Student: Which surface does this minibinder cover? Its target is the Mei2-like C-terminal RNA recognition motif domain-containing protein of Rhodocollybia butyracea.

Target sequence: MLRNIPFHLKMENIKALIWEACPERIDFIYLPLHNQHLGRNAGYAIVNFITTNDLAQFYAIKNGHAWSGTAVADKVVEIVYAHCQGKTGLVHKFFVNPKHSIRHLPEEYRPCIFHSEGPLAGKPETIDEAVLKIVPGPDRPVSK

Starting binder: SKSLKDMSNDELLRRLVRLEPKMATDDKAAKLFQEALRAYFIKQRASGEGGGSSAEDQRILNAAMAAFLRVLEARQRRQQQ

Backbone model:
């Protein structure tokens, strides 16, 4: 999780910050927006790195250093290590679990998802593609 | 004292190896380790692809990153108490 985000930064600013350190090395990013304050984020972002080495690289480069995209910042990047969720858990939470799902919201309010592996690794992935991958596919034993 | 940005890749890797065993018990060592890692990645990016990175250098770097992650995990567990 990234914390201490200046409120005026947008998703593209946060992605640019990450790409500066490790381009195409994340598979999930969510920057919640404040529903009462126009154009303001909630001050944090949920990010999942493809590998733990990608996280280590990003942490080493950015933790405790200034945010990109702001001219006056007494805020520094704060990274909270959240190893236990992973892409599968995040996709399930935000697009499948009825308690937390934000799938119904406009695109600009939703997480961005990227492929984790293969020739498309780090490239954009649709919600439908991501959800299909986390459904227990061929192990649906009800009919088997 | 020598600035991290003026160190060679070899000097930075040796610094990482020296600091690694100290990180778990010394916060100054862990911060110095992070800044040496940062300097290495910035320097490697500036020299472009295929710079002086050998297979041995990559093994040292991978071990250093794994050690760094273990220290970060341990610190975060303590802070959650």
């Amino acid at each position: 999780m990234l914390r201490n985000i200046p409120f005026h930064l947008k998703m593209e600013n946060i992605k640019a910050l990450i790409w500066e350190a490790c381009p195409e090395r994340i598979d999930f990013i969510y920057l919640p927006l404040h529903n009462q304050h126009l154009g303001r984020n909630a001050g944090y972002a949920i990010v999942n790195f493809i590998t733990t080495n990608d996280l280590a690289q990003f942490y080493a480069i950015k933790n405790g250093h200034a945010w990109s995209g702001t001219a006056v910042a007494d805020k520094v990047v704060e990274i909270v290590y959240a190893h236990c969720q992973g892409k599968t858990g995040l996709v399930h939470k935000f697009f499948v679990n009825p308690k937390h799902s934000i799938r119904h919201l406009p695109e600009e309010y939703r997480p961005c998802i990227f492929h984790s592996e293969g020739p498309l690794a780090g490239k954009p992935e649709t919600i439908d593609e991501a959800v299909l991958k986390i459904v227990p596919g061929p192990d649906r034993p009800v009919s088997k | 004292s020598k600035s991290l940005k003026d160190m060679s890749n070899d000097e930075l890797l040796r610094r990482l190896v020296r600091l690694e065993p100290k990180m778990a018990t010394d916060d100054k060592a862990a911060k110095l380790f992070q800044e040496a890692l940062r300097a290495y990645f910035i320097k490697q990016r500036a020299s472009g692809e295929g710079g002086g990175s050998s297979a041995e250098d990559q093994r040292i770097l991978n071990a250093a990153m794994a050690a760094f992650l273990r220290v970060l995990e341990a610190r975060q567990r303590r802070q959650q108490q």

Tutor: Its second and third helices cover the target helix running through Thr52 to Ile61, plus nearby Glu20, Ala21, Asn63, His65, Val80 and Tyr81. All structures and binding outcomes here are computed, not measured. Each mutant makes one swap in the binder and is compared with the incumbent, the best design so far.

Student: Binder Arg38, in helix 2, touches target Ala60, Ile61 and His65, hydrogen-bonding to His65 and the Ile61 backbone. Does p.Arg38Tyr improve binding?

Tutor: No, predicted binding is far worse, and no reliable bound arrangement emerges. A rigid ring probably cannot reproduce arginine's reach and multiple hydrogen bonds.

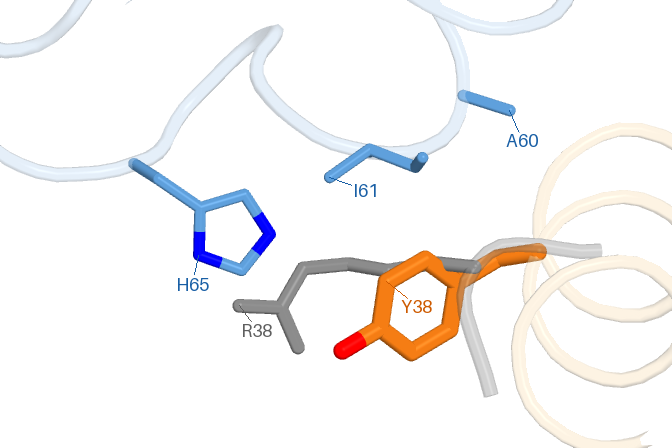
The p.Arg38Tyr swap near target Ala60, Ile61 and His65, with the old side chain gray, the new one orange and target residues blue. Only one of the repeated predictions is pictured each time, with dashes for its possible hydrogen bonds; the text counts only contacts that most of the models share.

Student: Met65, in binder helix 3, rests on target Asn53 and Ala56. Could p.Met65Ser cost some grip?

Tutor: Yes, the modelled grip loosens. Serine only grazes those residues, and binder Gln34 loses two hydrogen bonds to the target backbone. Serine seems too small to fill the space.

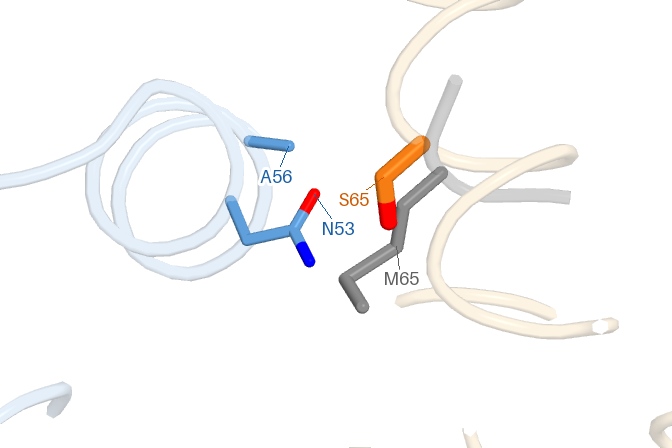
The p.Met65Ser swap near target Asn53 and Ala56.

Student: Gln34, in helix 2, lies against target Ala60 and bonds to the backbone there and at Asn63. Does p.Gln34Phe weaken the interaction?

Tutor: Yes, severely in the prediction, which yields no trustworthy complex. Phenylalanine adds bulk and cannot make those hydrogen bonds, so it likely removes an anchor.

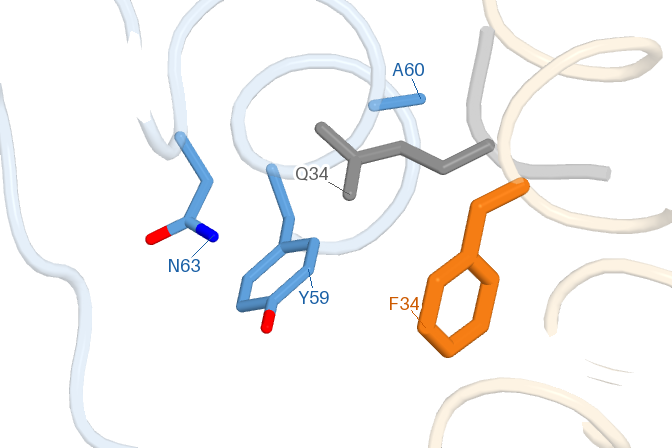
The p.Gln34Phe swap near target Tyr59, Ala60 and Asn63.

Student: Arg45, also in helix 2, bonds to the backbone of target Glu20 and Ala21 and leans on Ala21. Is binding better with p.Arg45Gln?

Tutor: Yes, it is predicted to be better, making this the incumbent. Glutamine keeps both hydrogen bonds without the packing. Perhaps a shorter, neutral donor fits more easily, though the contacts don't explain the gain.

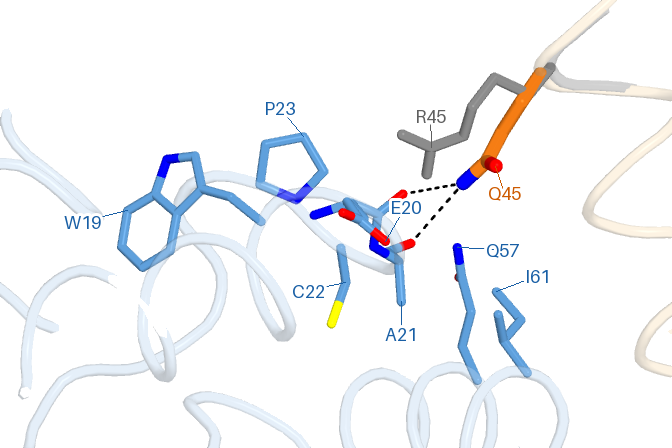
The p.Arg45Gln swap with target Glu20, Ala21 and surrounding residues.

Student: Glu73, in helix 3, sits against target Tyr81. Could p.Glu73Leu loosen the grip?

Tutor: Yes, the computed grip loosens. Leucine still touches Tyr81, so the cause is unclear; its branched shape may suit this spot poorly.

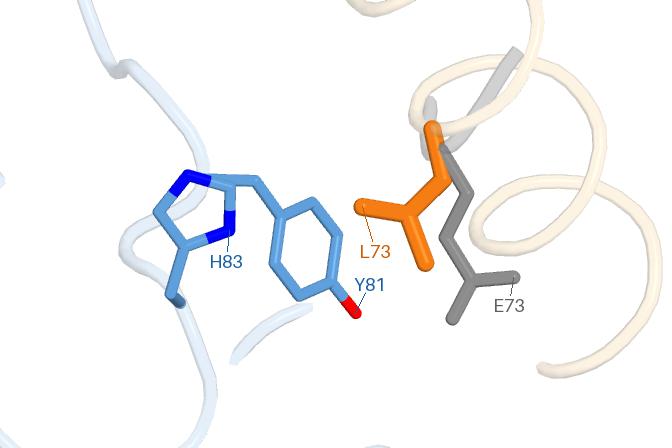
The p.Glu73Leu swap near target Tyr81 and His83.

Student: Neighboring Leu72 contacts target Tyr59 and Tyr81. Does p.Leu72Asp weaken the interaction?

Tutor: Yes, the prediction is much weaker. Aspartate hydrogen-bonds to Tyr59 but leaves Tyr81, and binder Gln34 loses a bond to the Tyr59 backbone. Shielding a charge from water beside aromatic rings probably costs more than the new bond repays.

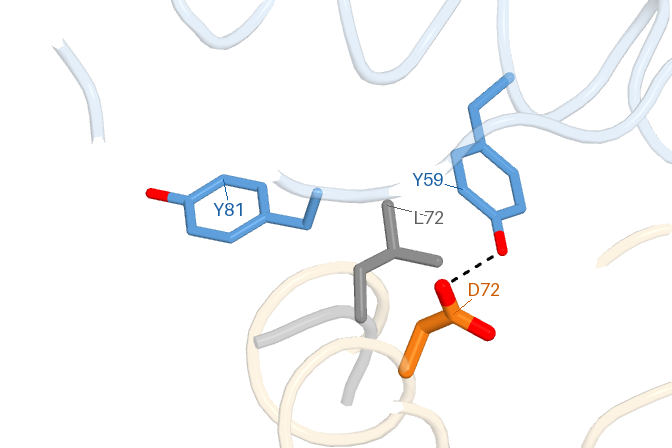
The p.Leu72Asp swap near target Tyr59 and Tyr81.

Student: Ala30, in helix 2, has no consistent contact with the target. Does p.Ala30Phe bind better?

Tutor: Yes, modelled binding improves, and this becomes the incumbent, retaining Gln45. Phenylalanine reaches target Tyr59, plausibly extending the interface with aromatic packing, while binder Met65 gains contact with target Ala56 and Gln57.

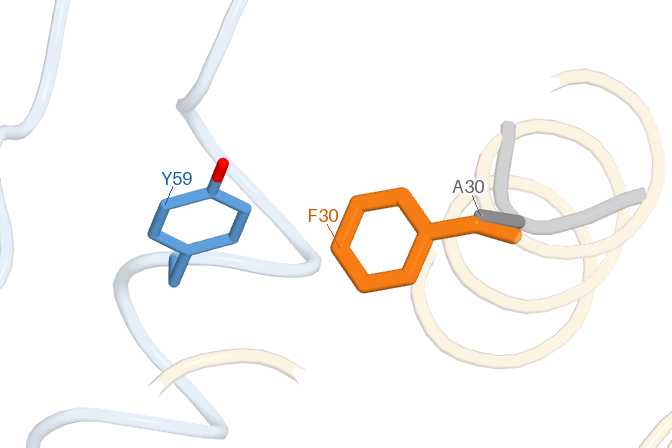
The p.Ala30Phe swap beside target Tyr59.

Student: Leu72 now touches just target Tyr59. Could p.Leu72Ala cost some grip?

Tutor: No, the predicted grip stays about as before, so leucine remains. Alanine still meets Tyr59. Binder Phe30 loses that contact, but others appear, including binder Asn62 bonding to target Asn53. Bulk at 72 seems dispensable.

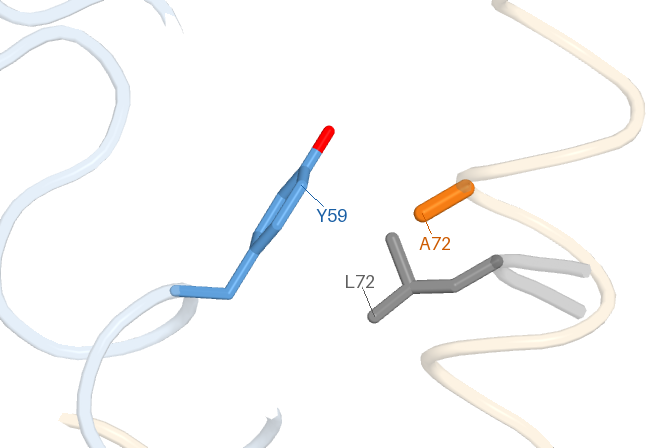
The p.Leu72Ala swap beside target Tyr59.

Student: Met65 currently lies on target Ala56 and Gln57. Does p.Met65Asn weaken the interaction?

Tutor: Yes, greatly, according to the model. Asparagine touches Ala56 and hydrogen-bonds to Asn53, yet binder Gln34 and Glu35 each lose a hydrogen bond, and Phe68 leaves target Ala60. Together with serine, this suggests a long nonpolar side chain helps seat both helices.

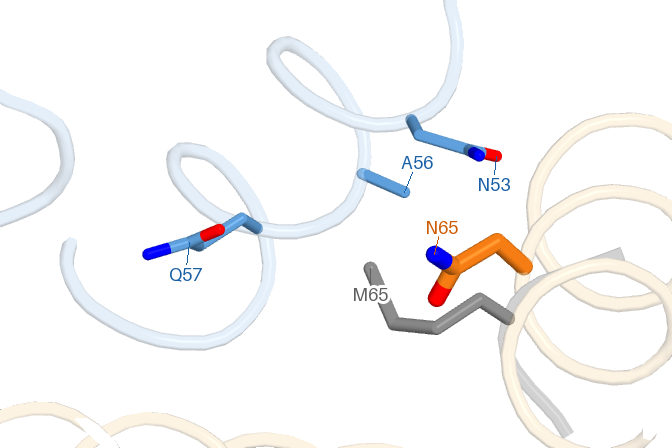
The p.Met65Asn swap near target Asn53, Ala56 and Gln57.

Student: Ser3, in a loop at the binder's start, makes no lasting target contact. Does p.Ser3Pro improve binding?

Tutor: No, predicted binding is about the same. Proline makes none either, presumably being too remote to matter, and the incumbent stays.

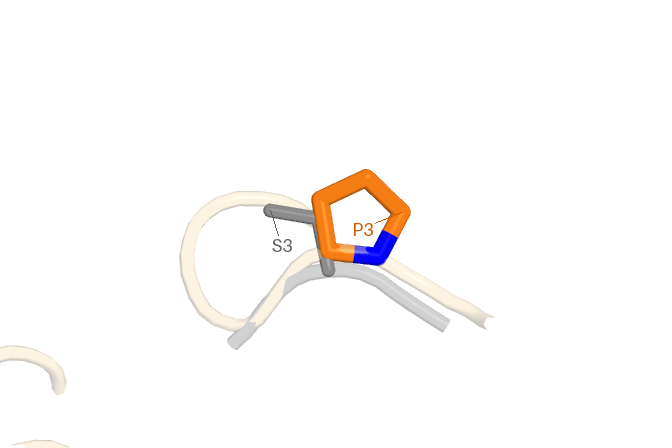
The p.Ser3Pro swap, with no target residue close enough to draw.

Student: Back to Leu72, against target Tyr59. Could p.Leu72Met loosen the grip?

Tutor: No, the computed grip is much as before, and leucine stays. Methionine keeps the contact, though binder Glu73 loses a hydrogen bond to target Tyr81. Position 72 apparently accepts nonpolar side chains of varied size.

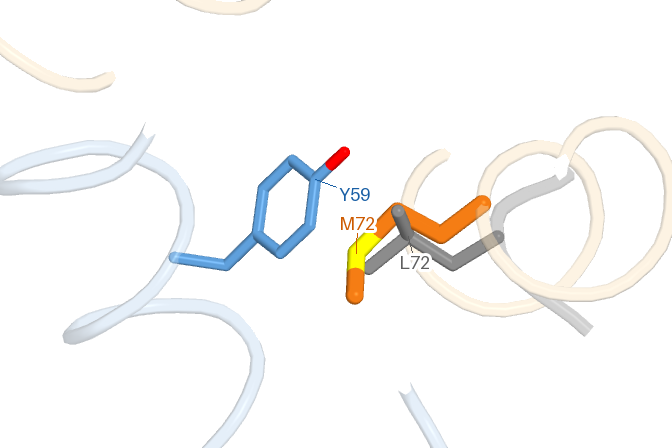
The p.Leu72Met swap beside target Tyr59.

Student: Leu37, in helix 2, covers target Ala60. Does p.Leu37Thr weaken the interaction?

Tutor: Yes, a large loss is predicted. Threonine still touches Ala60, but binder Phe30 and Gln34 lose contacts with target Tyr59, and Glu35 its bond to target His65. Smaller, more polar and less suited to helices, threonine may unsettle this whole stretch.

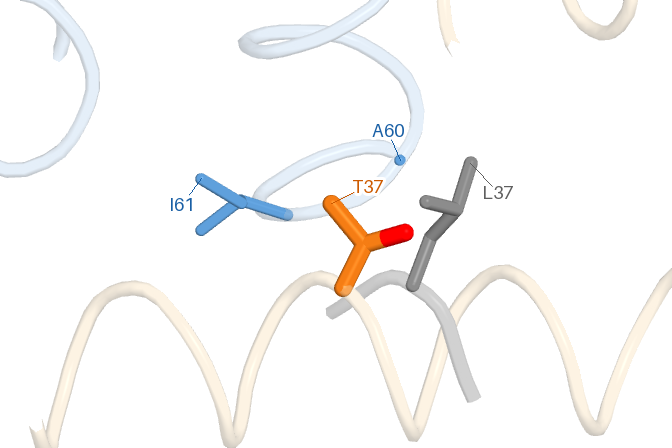
The p.Leu37Thr swap near target Ala60 and Ile61.

Student: Glu73 now both touches and hydrogen-bonds to target Tyr81. Is binding better with p.Glu73Met?

Tutor: No, it is modelled as about the same, so glutamate remains. Methionine keeps the packing without the bond, which therefore seems optional. Being unbranched near its base, it may mimic glutamate better than leucine does.

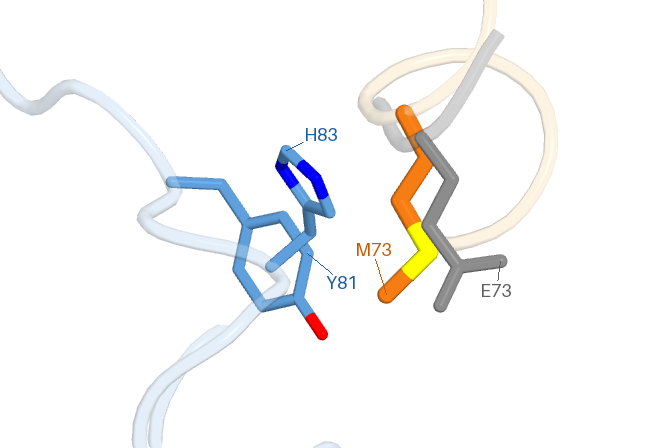
The p.Glu73Met swap near target Tyr81 and His83.

Student: Could p.Leu37Pro, replacing the leucine over target Ala60, cost some grip?

Tutor: Yes, the predicted grip loosens drastically, with no dependable placement of the binder. Proline lacks a backbone hydrogen-bond donor and probably distorts helix 2.

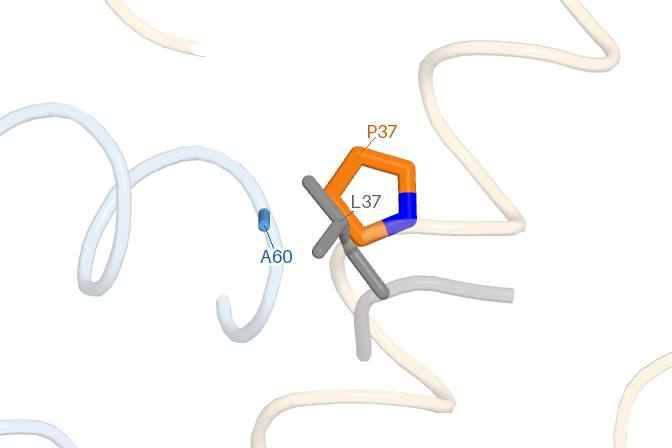
The p.Leu37Pro swap beside target Ala60.

Student: Arg38 still touches target Ala60 and bonds to Ile61 and His65. Does p.Arg38Leu weaken the interaction?

Tutor: Yes, sharply in the model, which cannot settle on a complex. As with tyrosine, this suggests that hydrophobic bulk cannot replace arginine's long, hydrogen-bonding side chain.

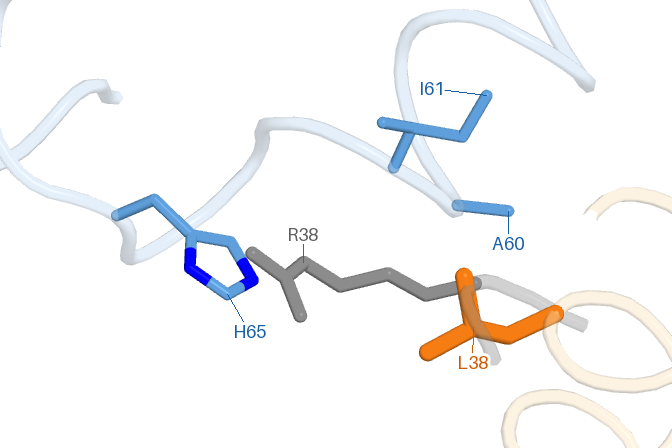
The p.Arg38Leu swap near target Ala60, Ile61 and His65.

Student: Leu69, in helix 3, rests on target Thr52 and Ala56. Does p.Leu69Lys bind better?

Tutor: Yes, predicted binding is better, and it joins Phe30 and Gln45 in the incumbent. Lysine keeps that packing and adds hydrogen bonds to Thr52 and Asn53, though binder Gln45 and Glu73 each lose one. Its hydrocarbon stem and charged tip likely suit this partly polar patch.

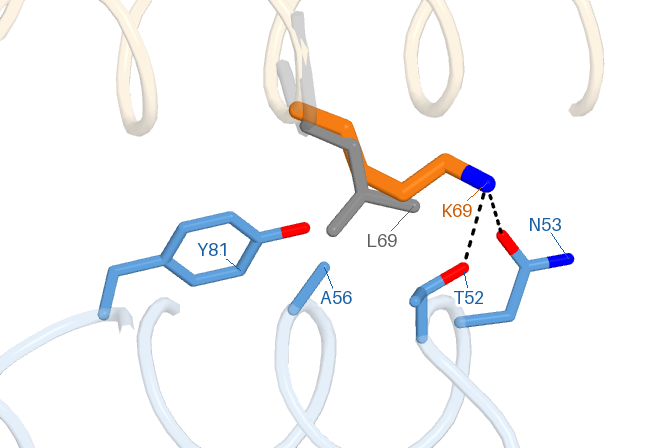
The p.Leu69Lys swap near target Thr52, Asn53, Ala56 and Tyr81.

Student: Next door, Phe68 spans target Ala56, Tyr59 and Ala60. Could p.Phe68Leu cost some grip?

Tutor: Yes, the computed grip loosens. Leucine reaches only Ala56, so the broad ring seems necessary to cover all three.

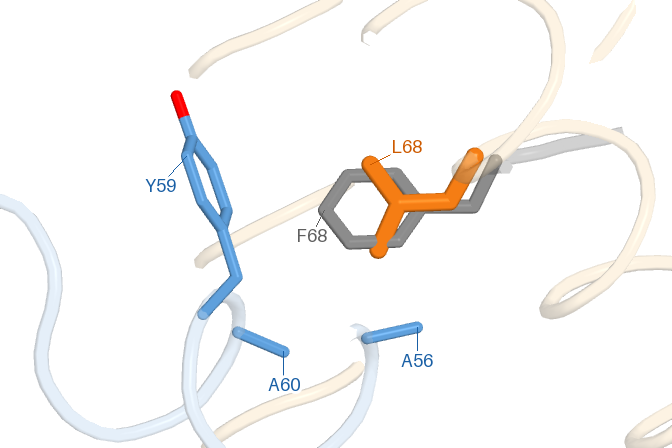
The p.Phe68Leu swap near target Ala56, Tyr59 and Ala60.

Student: Gln44, in helix 2, has no stable target contact. Does p.Gln44Arg weaken the interaction?

Tutor: No, the predicted interaction is essentially unaffected. Arginine merely brushes target Gln57, probably too lightly to matter, and is not kept.

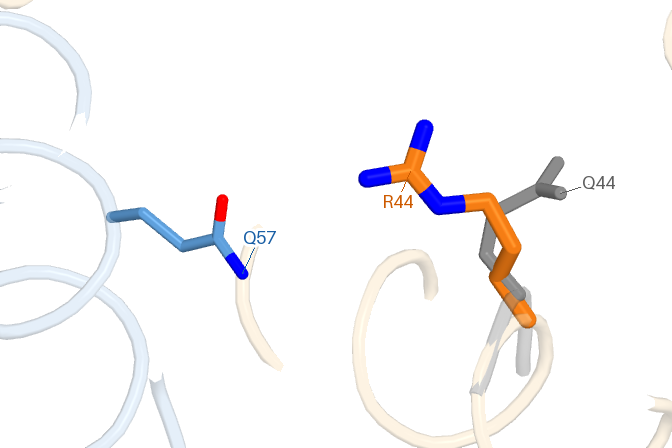
The p.Gln44Arg swap beside target Gln57.

Student: Which design comes out best?

Tutor: The one combining p.Ala30Phe, p.Arg45Gln and p.Leu69Lys. It is predicted to bind far better than the start, with a confidently modelled interface.

Final binder: SKSLKDMSNDELLRRLVRLEPKMATDDKAFKLFQEALRAYFIKQQASGEGGGSSAEDQRILNAAMAAFKRVLEARQRRQQQ

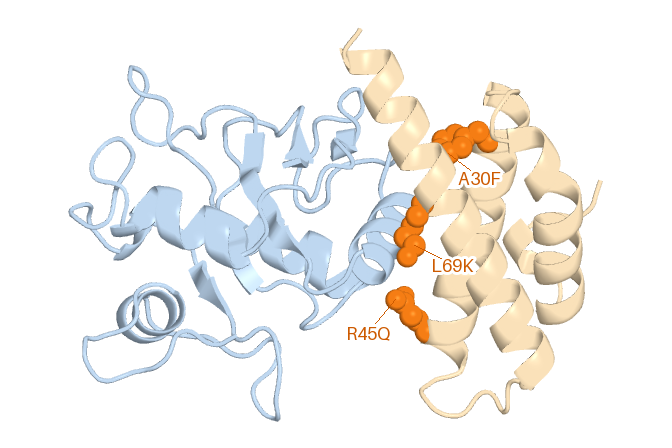
The final complex, with the target pale blue, the binder pale orange and the changed side chains as orange spheres.

Student: What does this target want from a binder?

Tutor: The predictions favor nonpolar cover over the target's Ala56, Tyr59 and Ala60, supplied by binder Leu37, Met65, Phe68 and the added Phe30. Binder Phe41 also packs nearby, but is untested.

Around that core they favor hydrogen bonders of suitable reach: binder Gln34 and Arg38 for the exposed target backbone from Tyr59 to Asn63, Gln45 for the Ala21 backbone, and Lys69 for Thr52 and Asn53. Binder position 72 tolerates alanine or methionine, and 73 methionine.

They disfavor replacing the polar anchors at 34 and 38 with hydrophobic bulk, small polar residues at 37 or 65, proline at 37, aspartate at 72, and leucine at 68 or 73. A new hydrogen bond is no predicted bargain when it comes at the expense of the nonpolar core.